# Designing a minibinder against an mRNA interferase

The target was an mRNA interferase from Microbacteriaceae.

Target sequence: MISRGDICWADLGPVIDHAPAKRRPVVVVQSDIFTHTSIGTIVVVAMSSKLGRARLRGTVFVPKSISGLERDSMVVPTEIITVDRSRMGQPVGRLPRPLLDELDAGLRLVLNL

Starting binder sequence: MENVKLTDDEDDRIRVLLYKLAAKKYEKDPDKFYEMKRRVKRAETDDALYEFYLENKEEIEKL

A model of the two together, with the target as the first chain:
């Protein structure tokens, strides 16, 4: 069951002429109240192993030892994406509460809430 | 250090190095890992960030 704070692989790109689909890790930020229904979409924030933008407020450094991913990553709260459930894999990790709190602060900053 | 000026790339690189150090140094001490991350984020001037980098430079070079 996918829940808020889970790290999942998501297929984020169109299939482009023999190119593989763009599969990227994401953090689920949709409230469980929505996700644990029959709703067909999940709101996520993208993760990137490209560690540029560390100077930008709101980004969250997540070491591979915590995420379980192959590389250290940044969670980039300006990259909010709505993903069809059919394009979401099962959880492969989960942000610990302190990092999820950090992401929440980044989202509030980005969205002016 | 009030005359330090970092390019955007240097700023990004220093923050990444400090984050990687924090992750390695405090792998088994989450409270200290999170505290060091917060200190990096609070370094909002080039002087403050570069000073923190210099305090940790020898350990960073062993990564």
């Amino acid at each position: 069951m996918i829940s808020r704070g889970d790290i999942c692989w998501a297929d984020l790109g169109p299939v482009i002429d023999h190119a593989p689909a763009k599969r990227r890790p994401v953090v689920v930020v949709q409230s469980d109240i929505f996700t644990h229904t029959s709703i067909g979409t999940i709101v996520v924030v993208a993760m990137s192993s490209k560690l540029g933008r560390a100077r930008l407020r709101g980004t969250v450094f997540v070491p591979k030892s915590i995420s379980g991913l192959e590389r250290d990553s940044m969670v980039v709260p300006t990259e909010i994406i709505t993903v069809d459930r059919s394009r979401m894999g099962q959880p492969v990790g989960r942000l610990p509460r302190p990092l999820l709190d950090e992401l929440d602060a980044g989202l509030r900053l980005v969205l002016n809430l | 250090m009030e005359n330090v000026k970092l390019t955007d790339d240097e700023d990004d690189r220093i923050r990444v190095l400090l984050y990687k150090l924090a992750a390695k140094k405090y792998e088994k001490d989450p409270d200290k890992f999170y505290e060091m991350k917060r200190r990096v984020k609070r370094a909002e001037t080039d002087d403050a960030l570069y000073e923190f980098y210099l305090e940790n430079k020898e350990e960073i070079e062993k990564l």

All structures and outcomes described here were computed, not measured.

## Design 1: A23→R/E44→R

Introduced into the starting binder, A23→R/E44→R was a large predicted setback for binding. In helix 1, A23 had rested against target P63, whereas loop residue E44 made no lasting contact. The variant could not be placed reliably on the target. Arginine may have been too bulky beside the proline, but neither substitution was tested alone.

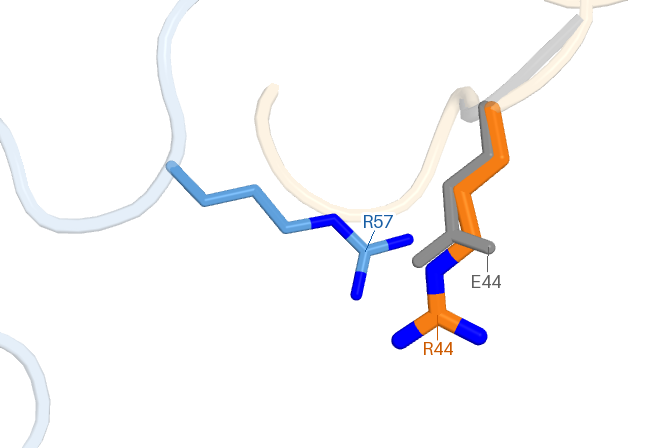
E44→R is overlaid on the baseline complex near target R57, with the old side chain gray, the new one orange and the target blue. Dashes in these pictures mark polar contacts in a single prediction; the text goes by what most predictions agree on, which may be fewer bonds.

## Design 2: D12→F

Compared with the baseline, D12→F was computed to be negative for binding. In helix 1, D12 had formed a salt bridge with target R55 and hydrogen bonds to the backbone of A54 and R55. Phenylalanine still touched target G52 and R55 but could make none of these polar interactions. Binder D8 and D11 also stopped packing against R55.

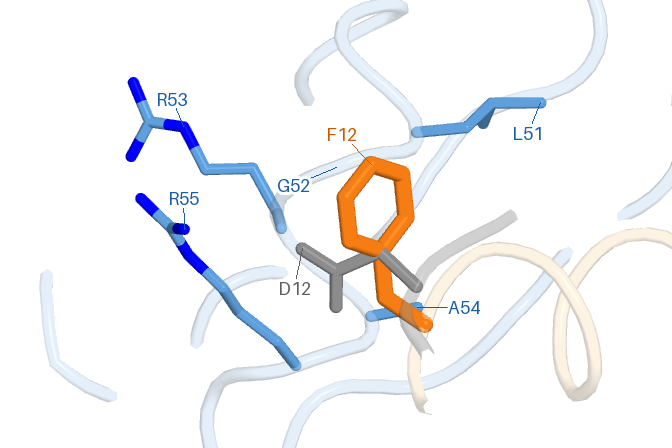
D12→F is shown beside target residues L51 to R55.

## Design 3: Y34→N

With Y34→N, the binder's predicted grip loosened sharply. The tyrosine, in helix 2, had lain against target P98 and L99, and without it no dependable binding arrangement emerged. The short, polar asparagine probably could not cover this hydrophobic patch.

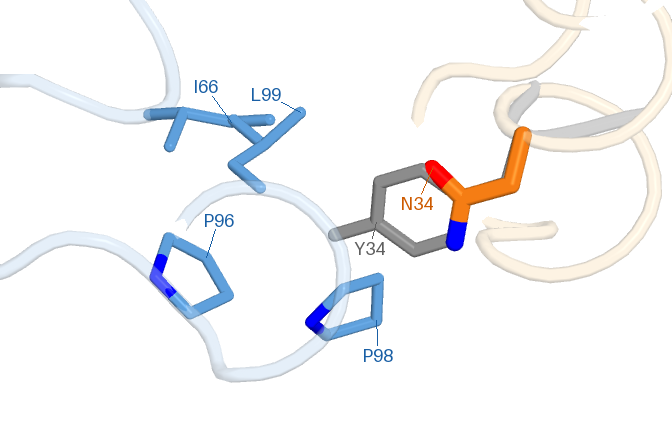
Y34→N is superimposed on the baseline complex near target I66, P96, P98 and L99.

## Design 4: Y19→H

Y19→H was a major setback for modelled binding. From helix 1, Y19 had packed against target F61, while the variant's position on the target was uncertain. Histidine is also aromatic, but its smaller, more polar ring was presumably a poorer partner for phenylalanine.

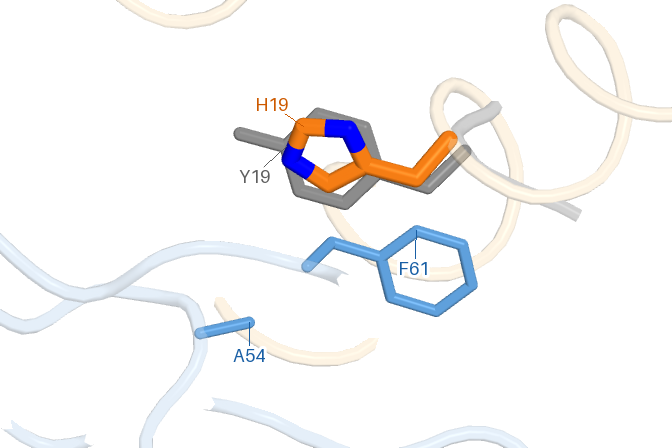
Y19→H is shown with target A54 and F61.

## Design 5: D12→L

Against the baseline, D12→L was computed to be strongly negative. Leucine touched target G52, A54 and R55 but gave up the aspartate's hydrogen bonds and salt bridge. Binder D9 gained a salt bridge to R55, while D8 and D11 lost their packing on it and binder R15 lost its packing on A54. As with phenylalanine, a hydrophobic group seemed ill suited to this polar stretch of backbone.

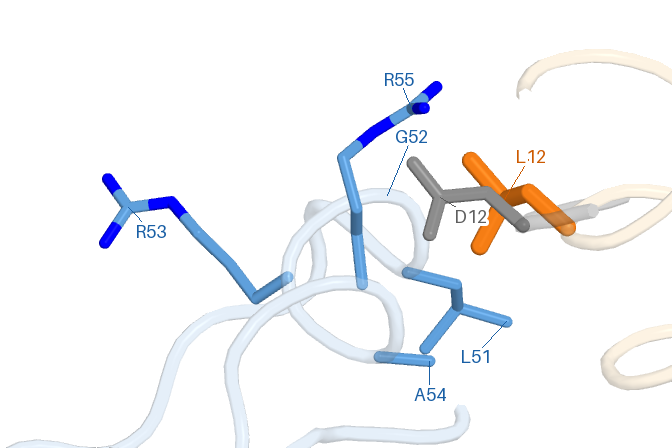
D12→L is shown alongside target residues L51 to R55.

## Design 6: D8→S/K20→Y

The binder was altered by D8→S/K20→Y, and its expected hold weakened greatly. Both helix 1 residues had formed salt bridges, D8 with target R55 and K20 with target D72. The uncharged replacements left no trustworthy model of the complex. Lost charge pairing was a plausible cause, although the two effects could not be separated.

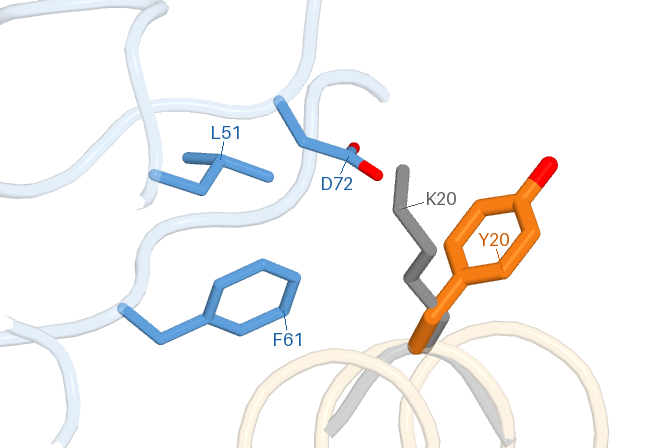
K20→Y is overlaid on the baseline complex near target L51, F61 and D72.

## Design 7: F33→M

Introducing F33→M set predicted binding far back. In helix 2, F33 had packed against target P63 and I66, and the methionine variant found no convincing placement. Hydrophobicity alone appeared insufficient here, perhaps because a flexible chain could not reproduce the broad face of a ring.

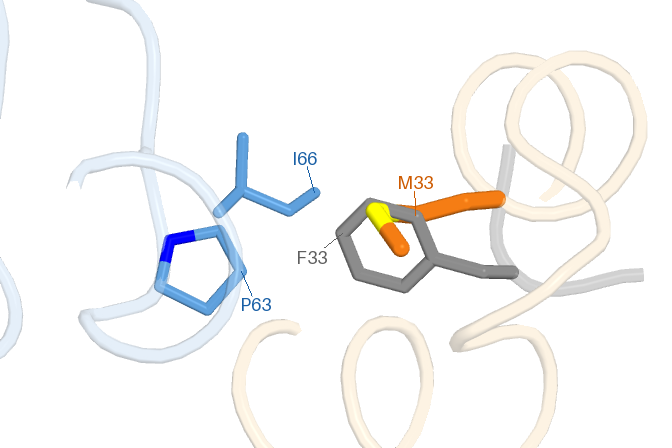
F33→M is shown with target P63 and I66.

## Design 8: V16→I

The computed outcome of V16→I was essentially flat, and the baseline was retained. Both side chains reached from helix 1 to target L51. Isoleucine kept the branched, hydrophobic character of valine, and its extra carbon found no new partner.

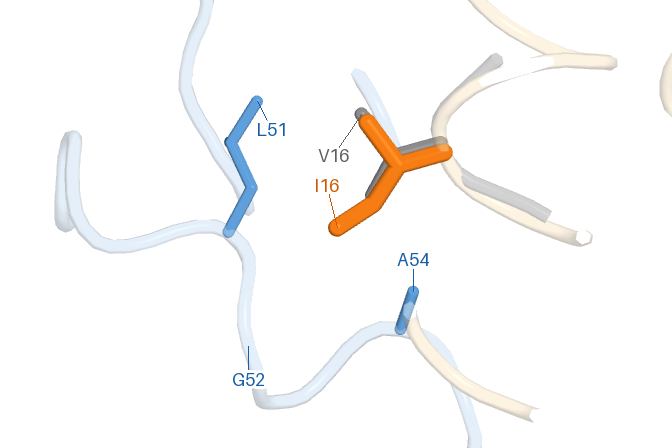
V16→I is shown near target L51, G52 and A54.

## Design 9: Y19→L

Y19→L loosened the binder's predicted grip. Leucine still met target F61, but in helix 2, binder K41 lost its hydrogen bond to the backbone of target T59. Together with the histidine result, this suggested that tyrosine's large ring helped seat the binder.

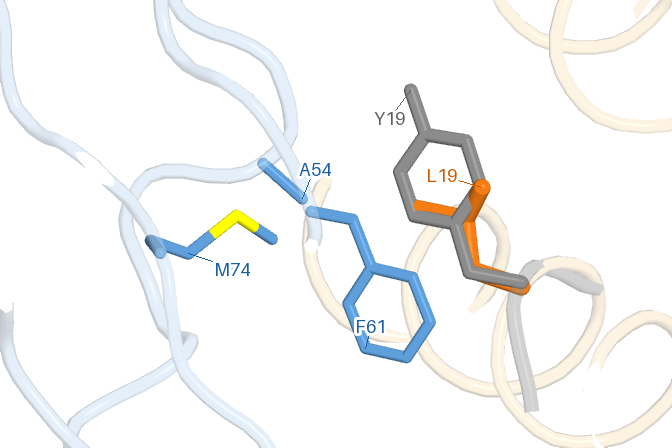
Y19→L is shown with target A54, F61 and M74.

## Design 10: D12→S

D12→S was a predicted improvement for binding and became the new baseline. Serine touched target G52 and hydrogen-bonded to its backbone, giving up the aspartate's interactions with A54 and R55. Binder D11 also ceased to pack against R55. The salt bridge from position 12 was therefore dispensable, and a compact polar group may simply have fitted better against the glycine.

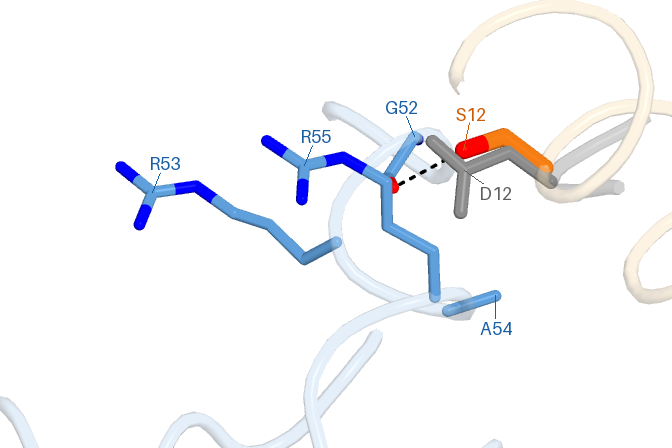
D12→S is shown beside target residues G52 to R55.

## Design 11: R38→S/A43→S

Relative to the new baseline, R38→S/A43→S was computed to be positive for binding, and both substitutions were carried forward. Neither position 38 in helix 2 nor position 43 in a loop made persistent target contact, before or after. Nearby, binder K41 gained packing against target E102. The effect may have been indirect and could not be assigned to either serine.

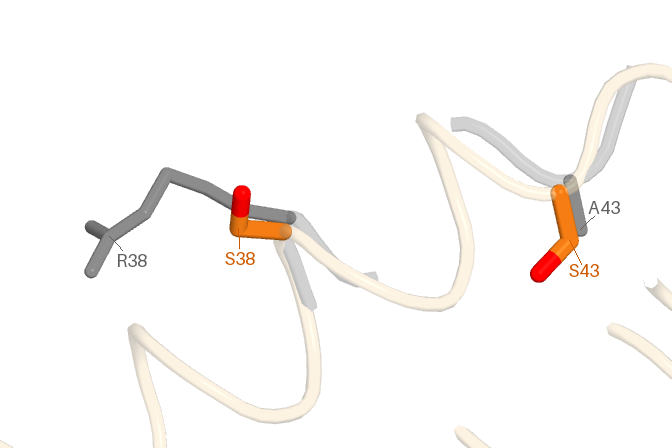
R38→S/A43→S is shown, with no target residue near enough to be drawn.

## Design 12: S12→N

S12→N left the modelled grip about as it was, so serine stayed. Asparagine exchanged the hydrogen bond to target G52 for bonds to the backbone of L51, A54 and R55, and it packed against G52 and R55. Binder R15 also gained contact with R55. Either small, neutral, polar residue seemed to suit the site, and a richer network brought no evident advantage.

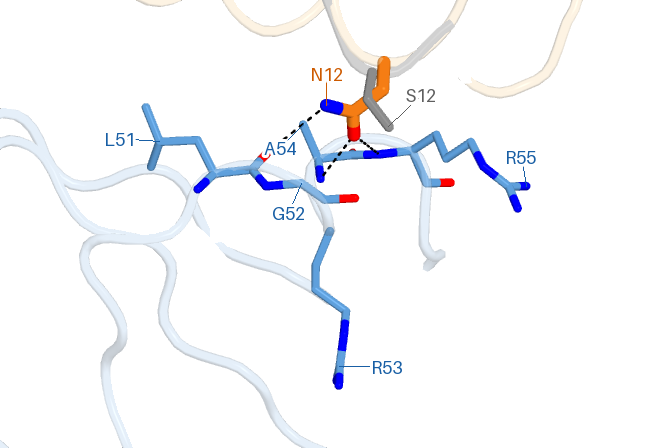
S12→N is shown next to target residues L51 to R55.

## Design 13: D8→W

Placed in this binder, D8→W was a setback for predicted binding. Tryptophan packed against target R55 and L56 but forfeited the aspartate's salt bridge to R55. Binder D11 now packed and paired with that arginine, and binder S12 hydrogen-bonded to its backbone. These gains apparently did not make up for replacing a well-placed carboxylate with a bulky ring.

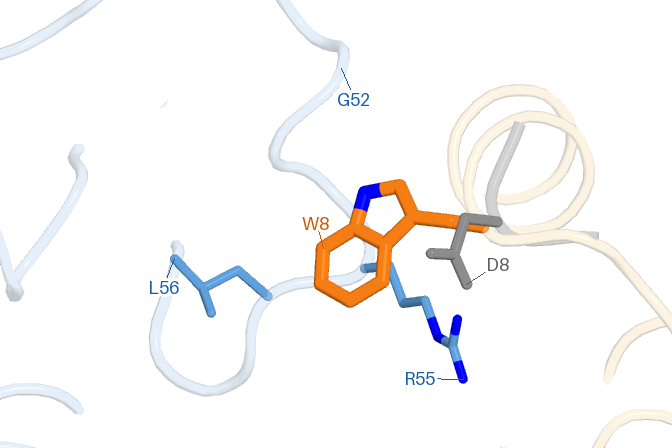
D8→W is shown with target G52, R55 and L56.

## Design 14: K37→H

K37→H was computed to be favorable, and the variant became the baseline. In helix 2, lysine had hydrogen-bonded to the backbone of target F61, touched L99 and formed a salt bridge with E102. Histidine kept the hydrogen bond and the L99 contact while adding packing against F61. Neither it nor binder K41 retained a salt bridge to E102, so the ring's fit probably mattered more than charge pairing.

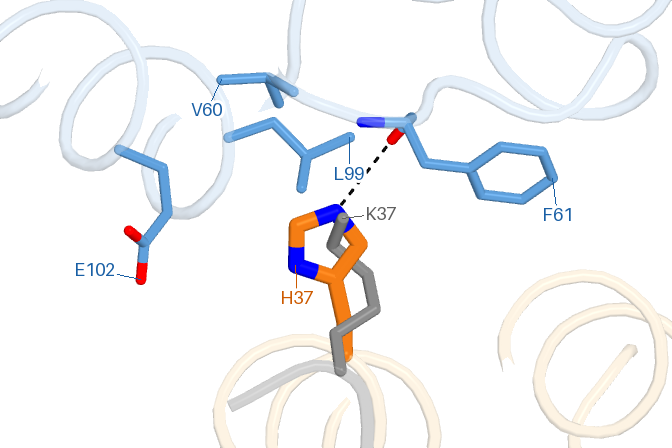
K37→H is shown among target V60, F61, L99 and E102.

## Design 15: Y19→M

The binder was altered by Y19→M, and its predicted hold slackened considerably. Tyrosine had touched target A54 and F61 in this baseline, whereas methionine touched F61 and M74. Binder K41 also lost its packing against target E102. Like histidine and leucine, methionine seemed unable to stand in for the large ring.

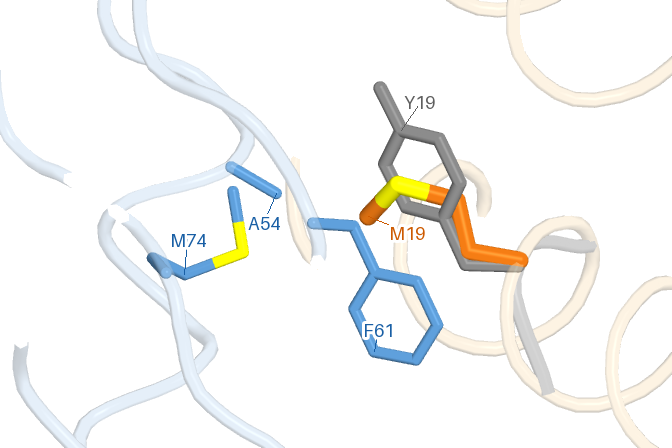
Y19→M is shown near target A54, F61 and M74.

## Design 16: F33→K

F33→K was a large setback for computed binding. Lysine abandoned the contacts with target P63 and I66, and the disturbance spread: binder Y19 left target A54, binder A23 left P63, and binder H37 lost its hydrogen bond to F61. New interactions of H37 and K41 with target E102 did not compensate. As with methionine, losing the ring probably deprived the interface of an anchor.

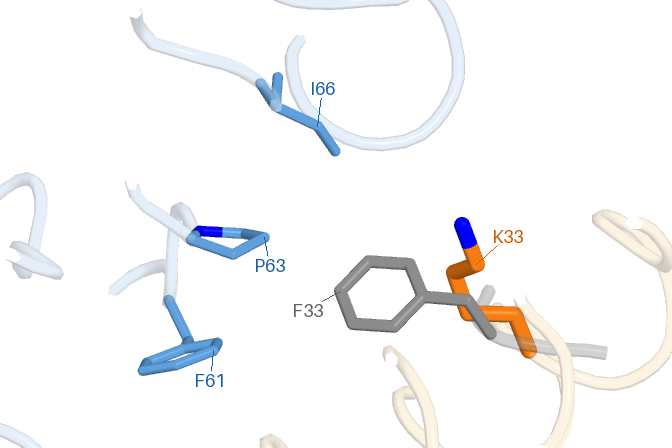
F33→K is shown with target F61, P63 and I66.

## The final design

Design 14 was the best overall, carrying D12→S/K37→H/R38→S/A43→S. It was predicted to bind far better than the starting binder, with a confidently modelled interface.

Final binder sequence: MENVKLTDDEDSRIRVLLYKLAAKKYEKDPDKFYEMHSRVKRSETDDALYEFYLENKEEIEKL

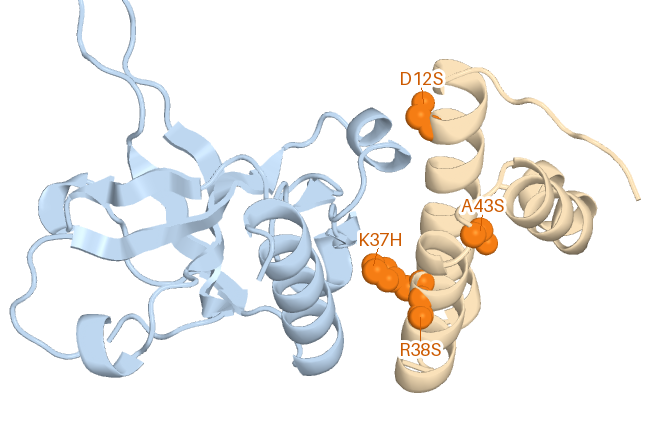
The final complex is shown with the target pale blue, the binder pale orange and the substituted side chains as orange spheres.

## What the predictions favored for this target

The predictions favored large aromatic residues on the target's hydrophobic surface: binder Y19 against A54 and F61, F33 against P63 and I66, and Y34 against P96, P98 and L99. Every replacement tried at these positions weakened predicted binding, even the hydrophobic ones. Binder position 37 did better with histidine, which both packed against target F61 and hydrogen-bonded to its backbone, while position 16 accepted valine or isoleucine against target L51.

Beside target G52, binder position 12 favored a small, neutral, polar residue, serine or asparagine, and disfavored phenylalanine and leucine. Position 8 preferred aspartate to tryptophan opposite target R55. The final binder also kept K20 paired with target D72, A23 against P63, R15 against A54 and K41 bonded to the T59 backbone, though none was tested alone. Its serines at 38 and 43 were supported only as a pair.

The changes to avoid were removing the aromatic anchors, putting hydrophobic bulk at positions 8 or 12, and giving up well-fitted packing for extra polar contacts.